Mutating an antibody Fv against a Pseudoalteromonas tunicata orphan protein

The target was an orphan protein from Pseudoalteromonas tunicata, or possibly one domain of it: MKKTDKKMNTAVIKQLNALCDELTFTLTGFRYVSHTLEAKSTQYAITVLLYFDTPENKDAAQLKKGEIVALIQSLLLPTGLTVNEKEIKWLIE

The starting Fv, numbered sequentially along each chain, was: VH: DVKLVESGGGLVKLGGSLKLSCAASGFDFSDSRMSWVRQTPEKRLELVAVISILAKNTYYPDTVKGRFTISRDNAQNTLYLQMSSLKSEDTALYYCARVETQEIQGIDYWGQGTTLTVSS VL: DVVMTQTPLSLPVSLGDQASISCRSSQSLLDSGGETYLHWYLQKPGQSPKLLIYKVSNRFSGVPDRFSGSGSGTDFTLKISRVEAEDLGVYFCSQSDGVYATFGGGTKLEIK

The two are predicted to dock like this:
Amino acid sequence: MKKTDKKMNTAVIKQLNALCDELTFTLTGFRYVSHTLEAKSTQYAITVLLYFDTPENKDAAQLKKGEIVALIQSLLLPTGLTVNEKEIKWLIE
Amino acid sequence: DVKLVESGGGLVKLGGSLKLSCAASGFDFSDSRMSWVRQTPEKRLELVAVISILAKNTYYPDTVKGRFTISRDNAQNTLYLQMSSLKSEDTALYYCARVETQEIQGIDYWGQGTTLTVSS
Amino acid sequence: DVVMTQTPLSLPVSLGDQASISCRSSQSLLDSGGETYLHWYLQKPGQSPKLLIYKVSNRFSGVPDRFSGSGSGTDFTLKISRVEAEDLGVYFCSQSDGVYATFGGGTKLEIK
């Protein structure tokens, strides 16, 4: 991984730690967040992975999808990355 | 090194109000979940409030919910606890505490505490 | 609420003795990720609590190796292999998920 890719990934991790912290308070059964970051030409493609303890809790969280997408977008703004619904995966641990 | 210094404790009448402060240093306060824990005269420890890194979310046990408000000023590295409608059972030593969230998922550092005494 | 019960309430010892403190939770502390967030704190006379052991058996920074933790499910133990004067104080167990936490009632380690 290039030096600039490491710097971008570190910046993303910082913002996703804040996301994890907020979701821990608001989403029943939320476990943790992870991500993938892929360098493409002059841009990065990010996937954000949200992990839950049960399918029921995952489905309940998805009812708040709009709020969660907006929070993710707000937190990642300093990194310059664009995240929409399709870049977010909802998973069971 | 991590340092948490509480202040603002004192003697307050039943039904009164008081605001506690905690000055933080030696770590990135703006990147840390924070809490207040109290120790009763019987020496029992009780979680009082928790606040998220961005202050968007809080947790309170039923014993204080609606009466206590945790807040933070990340620019000033300061944590607060606003207490109102004080009861005799709120008499305690109040600790500021950092919550470690990567591995421990619990309190790793405590302040010295500041005393609240609620009198009739 | 998760109730944490400690025994004994008071543990008188001679220096150099082994000491053992029990903590029991009202429900299993094994989470869905296979972790157990059971922690031990020591409050020395006149001081605030300090983290001693985290996640059952991990010593926090600066904690001597004479302290060891063990247990699973609902039953946990803190052991001190050779008690020193600096070990005296009140020991608390705690369970936490990083937001919600409860504490045991404490065990006072004191000299006979």

All structures and effects on binding were predicted by computer rather than measured.

The first variant carried light-chain V99I, in CDR-L3, where Val99 rested against target Phe25. The modelled interface improved, and this variant became the parent. Ile99 kept that contact and also reached target Thr24, so its extra carbon probably filled space that valine left open.

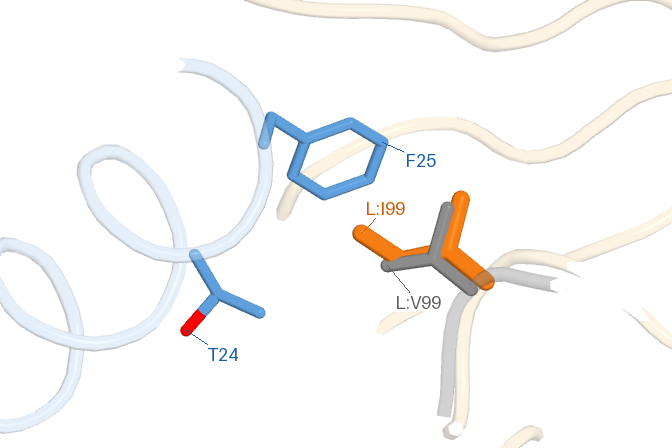
Light-chain V99I beside target Thr24 and Phe25, with the old side chain gray, the new one orange and target residues blue. Only one of the repeated predictions is pictured each time, with dashes for its possible hydrogen bonds; the description keeps to bonds found in a majority of the models.

Light-chain I99S replaced the isoleucine lying against target Thr24 and Phe25 with a small polar residue. The modelled interface deteriorated, so Ile99 stayed. Serine touched only Phe25, while the heavy chain gained some hydrogen bonds and lost another. Taken together, valine, isoleucine and serine suggested that this position favored a nonpolar side chain long enough to reach Thr24.

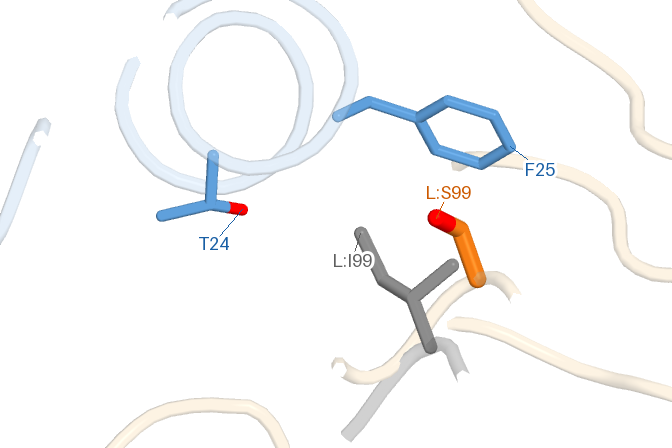
Light-chain I99S with target Thr24 and Phe25.

Heavy-chain R33K+S52Y altered two residues in contact with target Phe25. Arg33, in CDR-H1, also formed a salt bridge with target Asp21, and Ser52, in CDR-H2, hydrogen-bonded to target Glu22. The modelled interface deteriorated sharply, and the parent was kept. The variant could not be placed reliably on the target. Lysine retains the charge but lacks arginine's reach, and tyrosine may have crowded a site suited to serine; either could have been responsible.

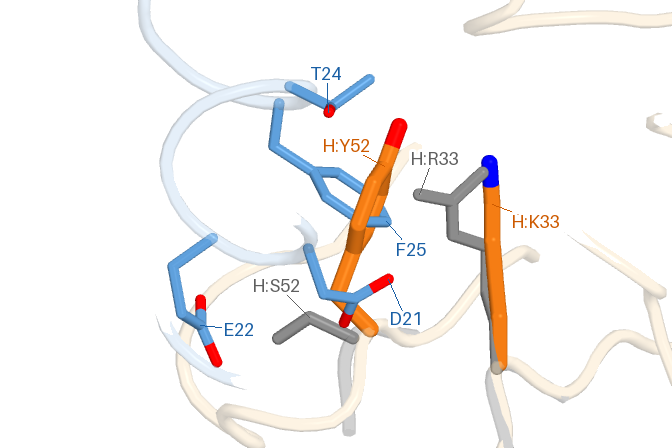
Heavy-chain R33K+S52Y laid onto the parent's pose, with target Asp21, Glu22, Thr24 and Phe25.

Heavy-chain R33H+S52Y changed the same partners of target Asp21, Glu22 and Phe25. Again the modelled interface deteriorated greatly, and the variant was dropped with its binding geometry uncertain. Short and mostly neutral, histidine would be a poor salt-bridge partner, but the tyrosine shared by both variants might alone have explained both losses.

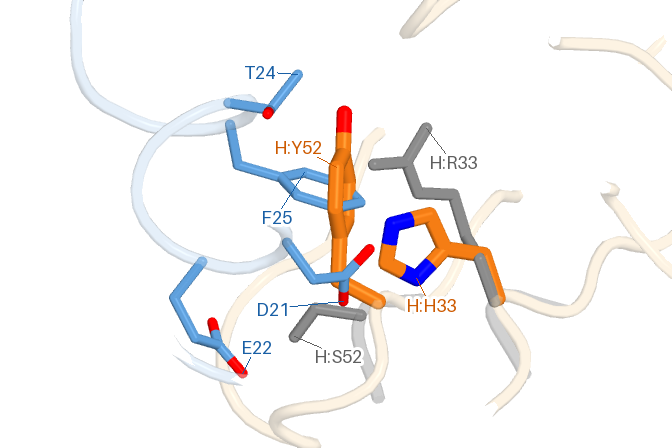
Heavy-chain R33H+S52Y superimposed on the parent's pose, with target Asp21, Glu22, Thr24 and Phe25.

Light-chain S32D+I99V replaced Ser32 of CDR-L1, which hydrogen-bonded to target Arg31, and restored valine where isoleucine met target Thr24 and Phe25. The modelled interface deteriorated, and neither mutation was retained. Val99 lost Thr24, and Asp32 lay near the similarly negative target Asp53, although the heavy chain gained hydrogen bonds. Repulsion may have contributed, but undoing the earlier gain at position 99 could have been enough.

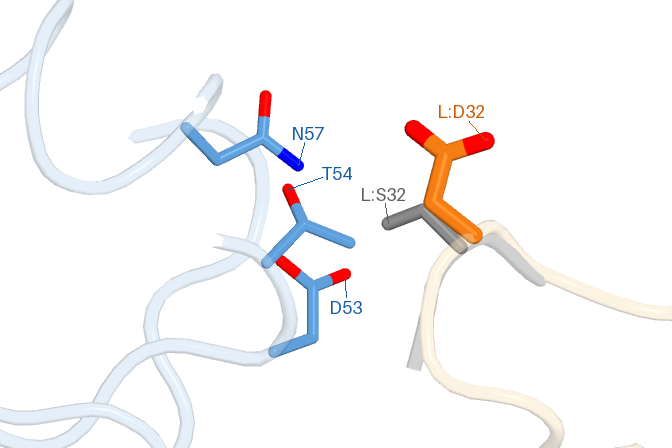
Light-chain S32D, with the parent laid onto the variant's pose near target Asp53, Thr54 and Asn57.

The next variant combined heavy-chain Y59W with light-chain G33S, at residues that only grazed target Phe25 and Arg31, respectively. The modelled interface was essentially unchanged, and the parent remained. Trp59 still just brushed Phe25, Ser33 lay marginally against target Glu93, and heavy-chain Ile53 picked up target Ala18. Both mutated sites seemed too peripheral to matter much.

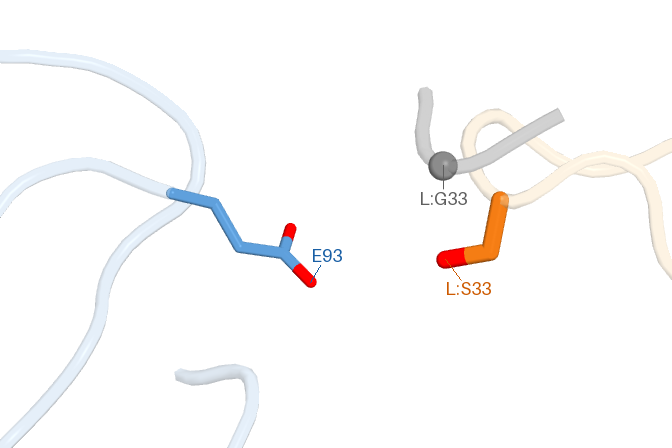
Light-chain G33S with target Glu93.

Heavy-chain I53M+K56I lay in CDR-H2. Ile53 pressed against target Asp21 and made a backbone hydrogen bond to it, while Lys56 contacted target Glu22 and Leu71. With this pair the modelled interface improved, giving a new parent. Met53 preserved both interactions with Asp21, and Ile56 kept Glu22 but lost Leu71. These contacts did not explain the gain, and neither mutation could be credited separately.

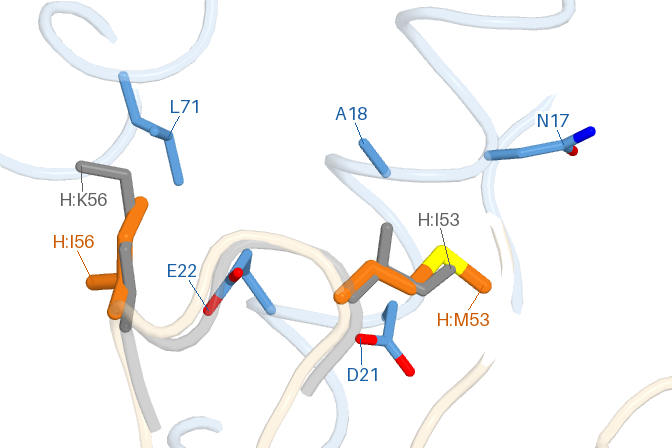
Heavy-chain I53M+K56I with target Asn17, Ala18, Asp21, Glu22 and Leu71.

Heavy-chain R33N+L54V exchanged the arginine that engaged target Asp21 and Phe25, and shortened Leu54, which touched target Ala18, Glu22 and Leu75 and made a backbone hydrogen bond to Glu22. A severe deterioration of the modelled interface followed, and the variant was discarded. No dependable arrangement of the complex emerged. Asparagine cannot form a salt bridge, and valine may have fallen short of the nonpolar patch, but their effects could not be separated.

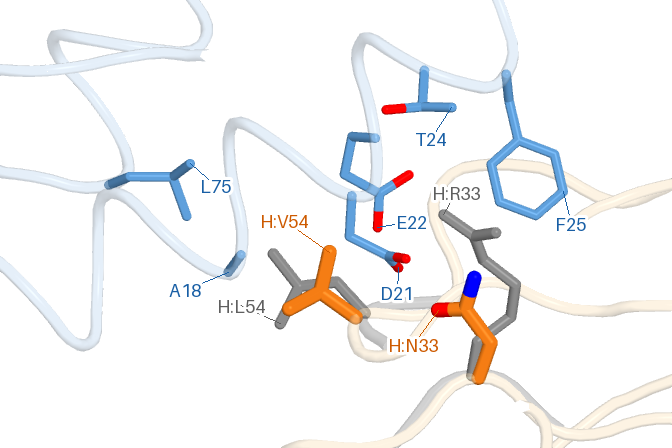
Heavy-chain R33N+L54V laid onto the parent's pose, with target Ala18, Asp21, Glu22, Thr24, Phe25 and Leu75.

Heavy-chain D31A changed a CDR-H1 aspartate that formed a salt bridge with target Lys14. The modelled interface held steady, and the mutation was not adopted. Ala31 made no lasting contact, so the bridge appeared dispensable, perhaps because heavy-chain Asp28 could also pair with Lys14.

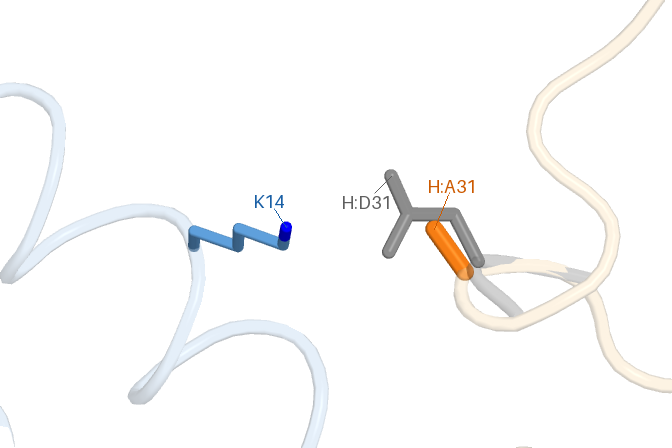
Heavy-chain D31A with target Lys14.

Heavy-chain N57H was then paired with light-chain I99S. Asn57, in CDR-H2, made side-chain and backbone hydrogen bonds to target Glu22 and leaned on target Phe25, while Ile99 covered target Thr24 and Phe25. The modelled interface deteriorated markedly, leaving the parent in place. His57 touched target Glu22, Phe25 and Thr26 and still hydrogen-bonded to Glu22, but the backbone bond was gone, and Ser99 again lost Thr24. New contacts from heavy-chain Arg33 and Tyr59 did not compensate. Since I99S alone had cost less, albeit in an earlier parent, histidine probably added to the damage.

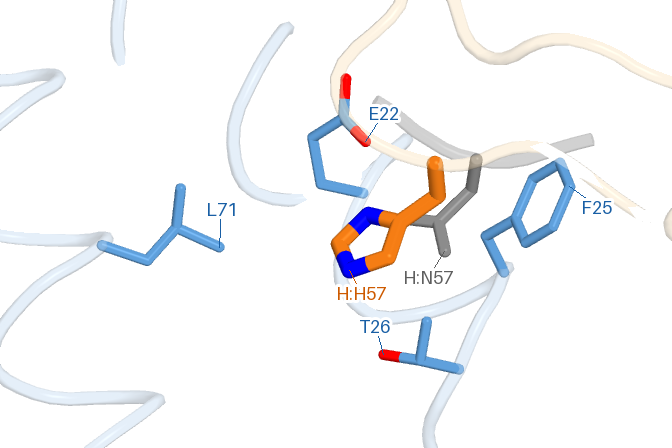
Heavy-chain N57H with target Glu22, Phe25, Thr26 and Leu71.

Another variant joined heavy-chain T58Y to light-chain G33S. Thr58 only skimmed target Phe25, as Gly33 did target Arg31. No appreciable change in the modelled interface resulted, and both mutations were left behind. The new residues made the same faint contacts, suggesting that added bulk here found little to grip.

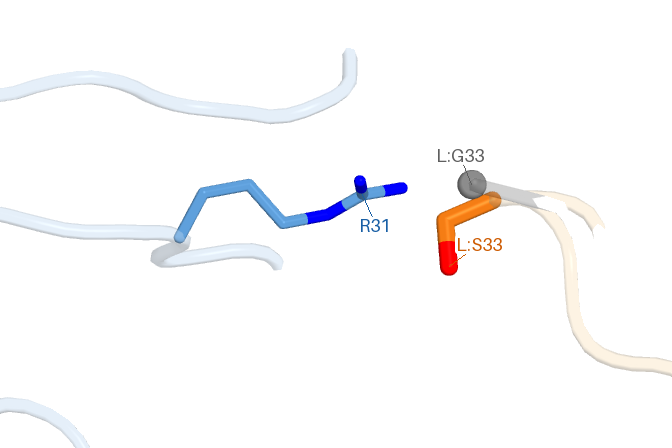
Light-chain G33S with target Arg31.

Light-chain G98K+Y100N changed the CDR-L3 residues flanking Ile99, neither of which consistently touched the target. The modelled interface improved, and both mutations passed into the parent. Lys98 lay against target Thr24 and hydrogen-bonded to the backbone of target Phe30, despite approaching the positive charge of target Arg31. Asn100 remained out of contact. Lysine's long reach offered a plausible explanation, although an indirect effect of Asn100 on the loop could not be excluded.

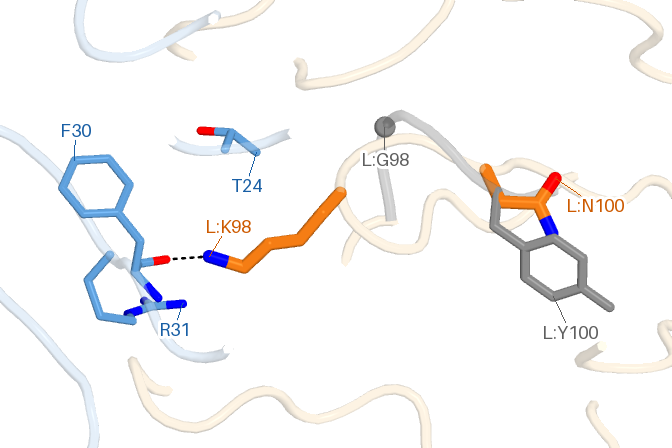
Light-chain G98K+Y100N with target Thr24, Phe30 and Arg31.

Heavy-chain M53N replaced a methionine that, in this parent, contacted target Ala18 and Asp21 and made a backbone hydrogen bond to Asp21. The modelled interface deteriorated steeply, so Met53 was retained. Asn53 kept both interactions with Asp21 but lost Ala18. Because isoleucine and methionine had each served earlier without touching Ala18, the likelier cause was the cost of partly burying a polar amide where a nonpolar side chain had sat.

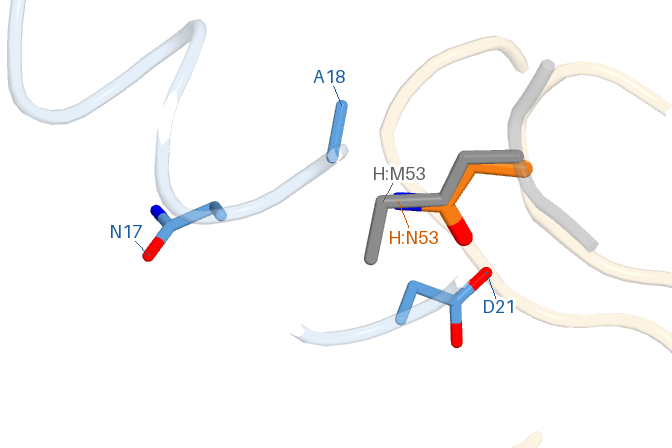
Heavy-chain M53N with target Asn17, Ala18 and Asp21.

Light-chain A101Y enlarged a CDR-L3 residue that had no stable contact with the target. The modelled interface stayed much the same, and alanine was kept. Tyr101 did not engage the target either. Heavy-chain Tyr59 settled against target Phe25, while target Arg31 lost both its salt bridge with light-chain Asp31 and its proximity to light-chain Lys98, shifts that may have offset one another.

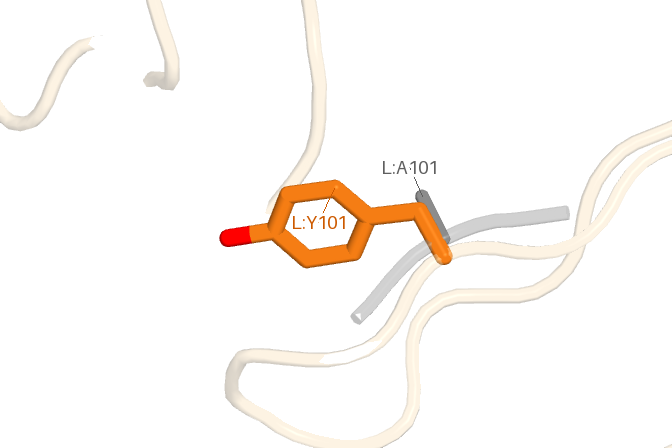
Light-chain A101Y, with no target residue near enough to be drawn.

Heavy-chain E100D shortened a CDR-H3 glutamate that lacked any persistent target contact. The modelled interface neither improved nor deteriorated noticeably, and the parent stood. Asp100 also stayed clear of the target, which probably explained the tolerance, although light-chain Ser32 gained a hydrogen bond to target Arg31.

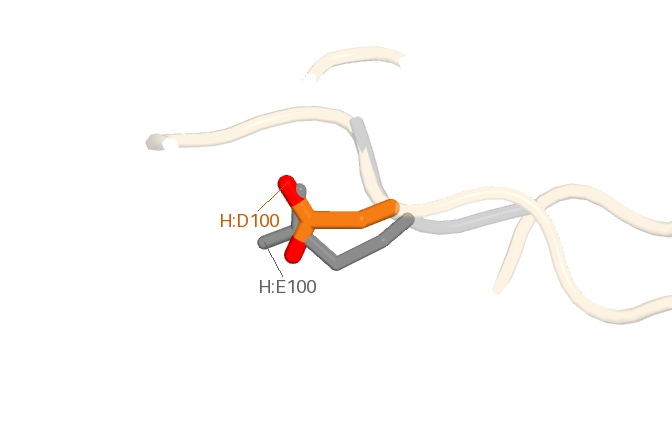
Heavy-chain E100D, with no target residue close enough to appear.

The best design carried heavy-chain I53M+K56I and light-chain G98K+V99I+Y100N. Its modelled interface was predicted with confidence and had improved greatly over that of the starting Fv. Its sequence was: VH: DVKLVESGGGLVKLGGSLKLSCAASGFDFSDSRMSWVRQTPEKRLELVAVISMLAINTYYPDTVKGRFTISRDNAQNTLYLQMSSLKSEDTALYYCARVETQEIQGIDYWGQGTTLTVSS VL: DVVMTQTPLSLPVSLGDQASISCRSSQSLLDSGGETYLHWYLQKPGQSPKLLIYKVSNRFSGVPDRFSGSGSGTDFTLKISRVEAEDLGVYFCSQSDKINATFGGGTKLEIK

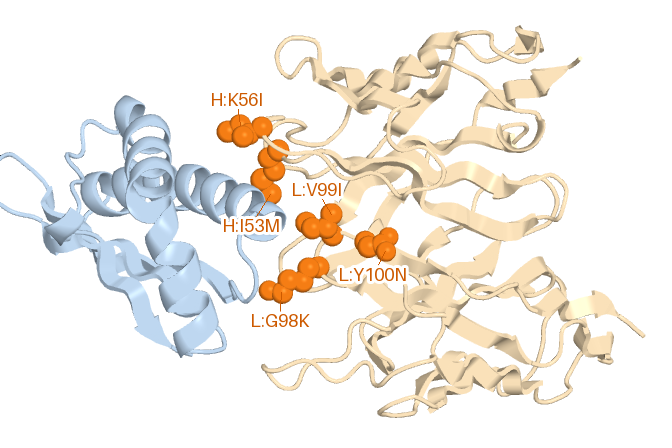
The final complex, with the target pale blue, the Fv pale orange and side chains that differ from the start as orange spheres.

Overall, the predictions favored a binder built around the target's helical Asp21, Glu22 and Phe25. Heavy-chain Arg33 paired with Asp21, the small polar heavy-chain Ser52 and Asn57 hydrogen-bonded to Glu22, and all three joined heavy-chain Val50 around Phe25. Nonpolar side chains were preferred at heavy-chain position 53, beside target Ala18 and Asp21, and at light-chain position 99, where isoleucine spanned target Thr24 and Phe25. Heavy-chain Leu54 and Ile56 and light-chain Lys98 extended the contact surface, though none was tested alone. At the edges, heavy-chain Asp28 and light-chain Asp31 met target Lys14 and Arg31, respectively.

The predictions argued against small polar residues at heavy-chain position 53 and light-chain position 99. On the less certain evidence of paired mutations, they also discouraged replacing heavy-chain Arg33 or Asn57, enlarging heavy-chain Ser52, shortening heavy-chain Leu54, or placing an acid near target Asp53. Larger aromatic residues at the fringe brought no predicted benefit.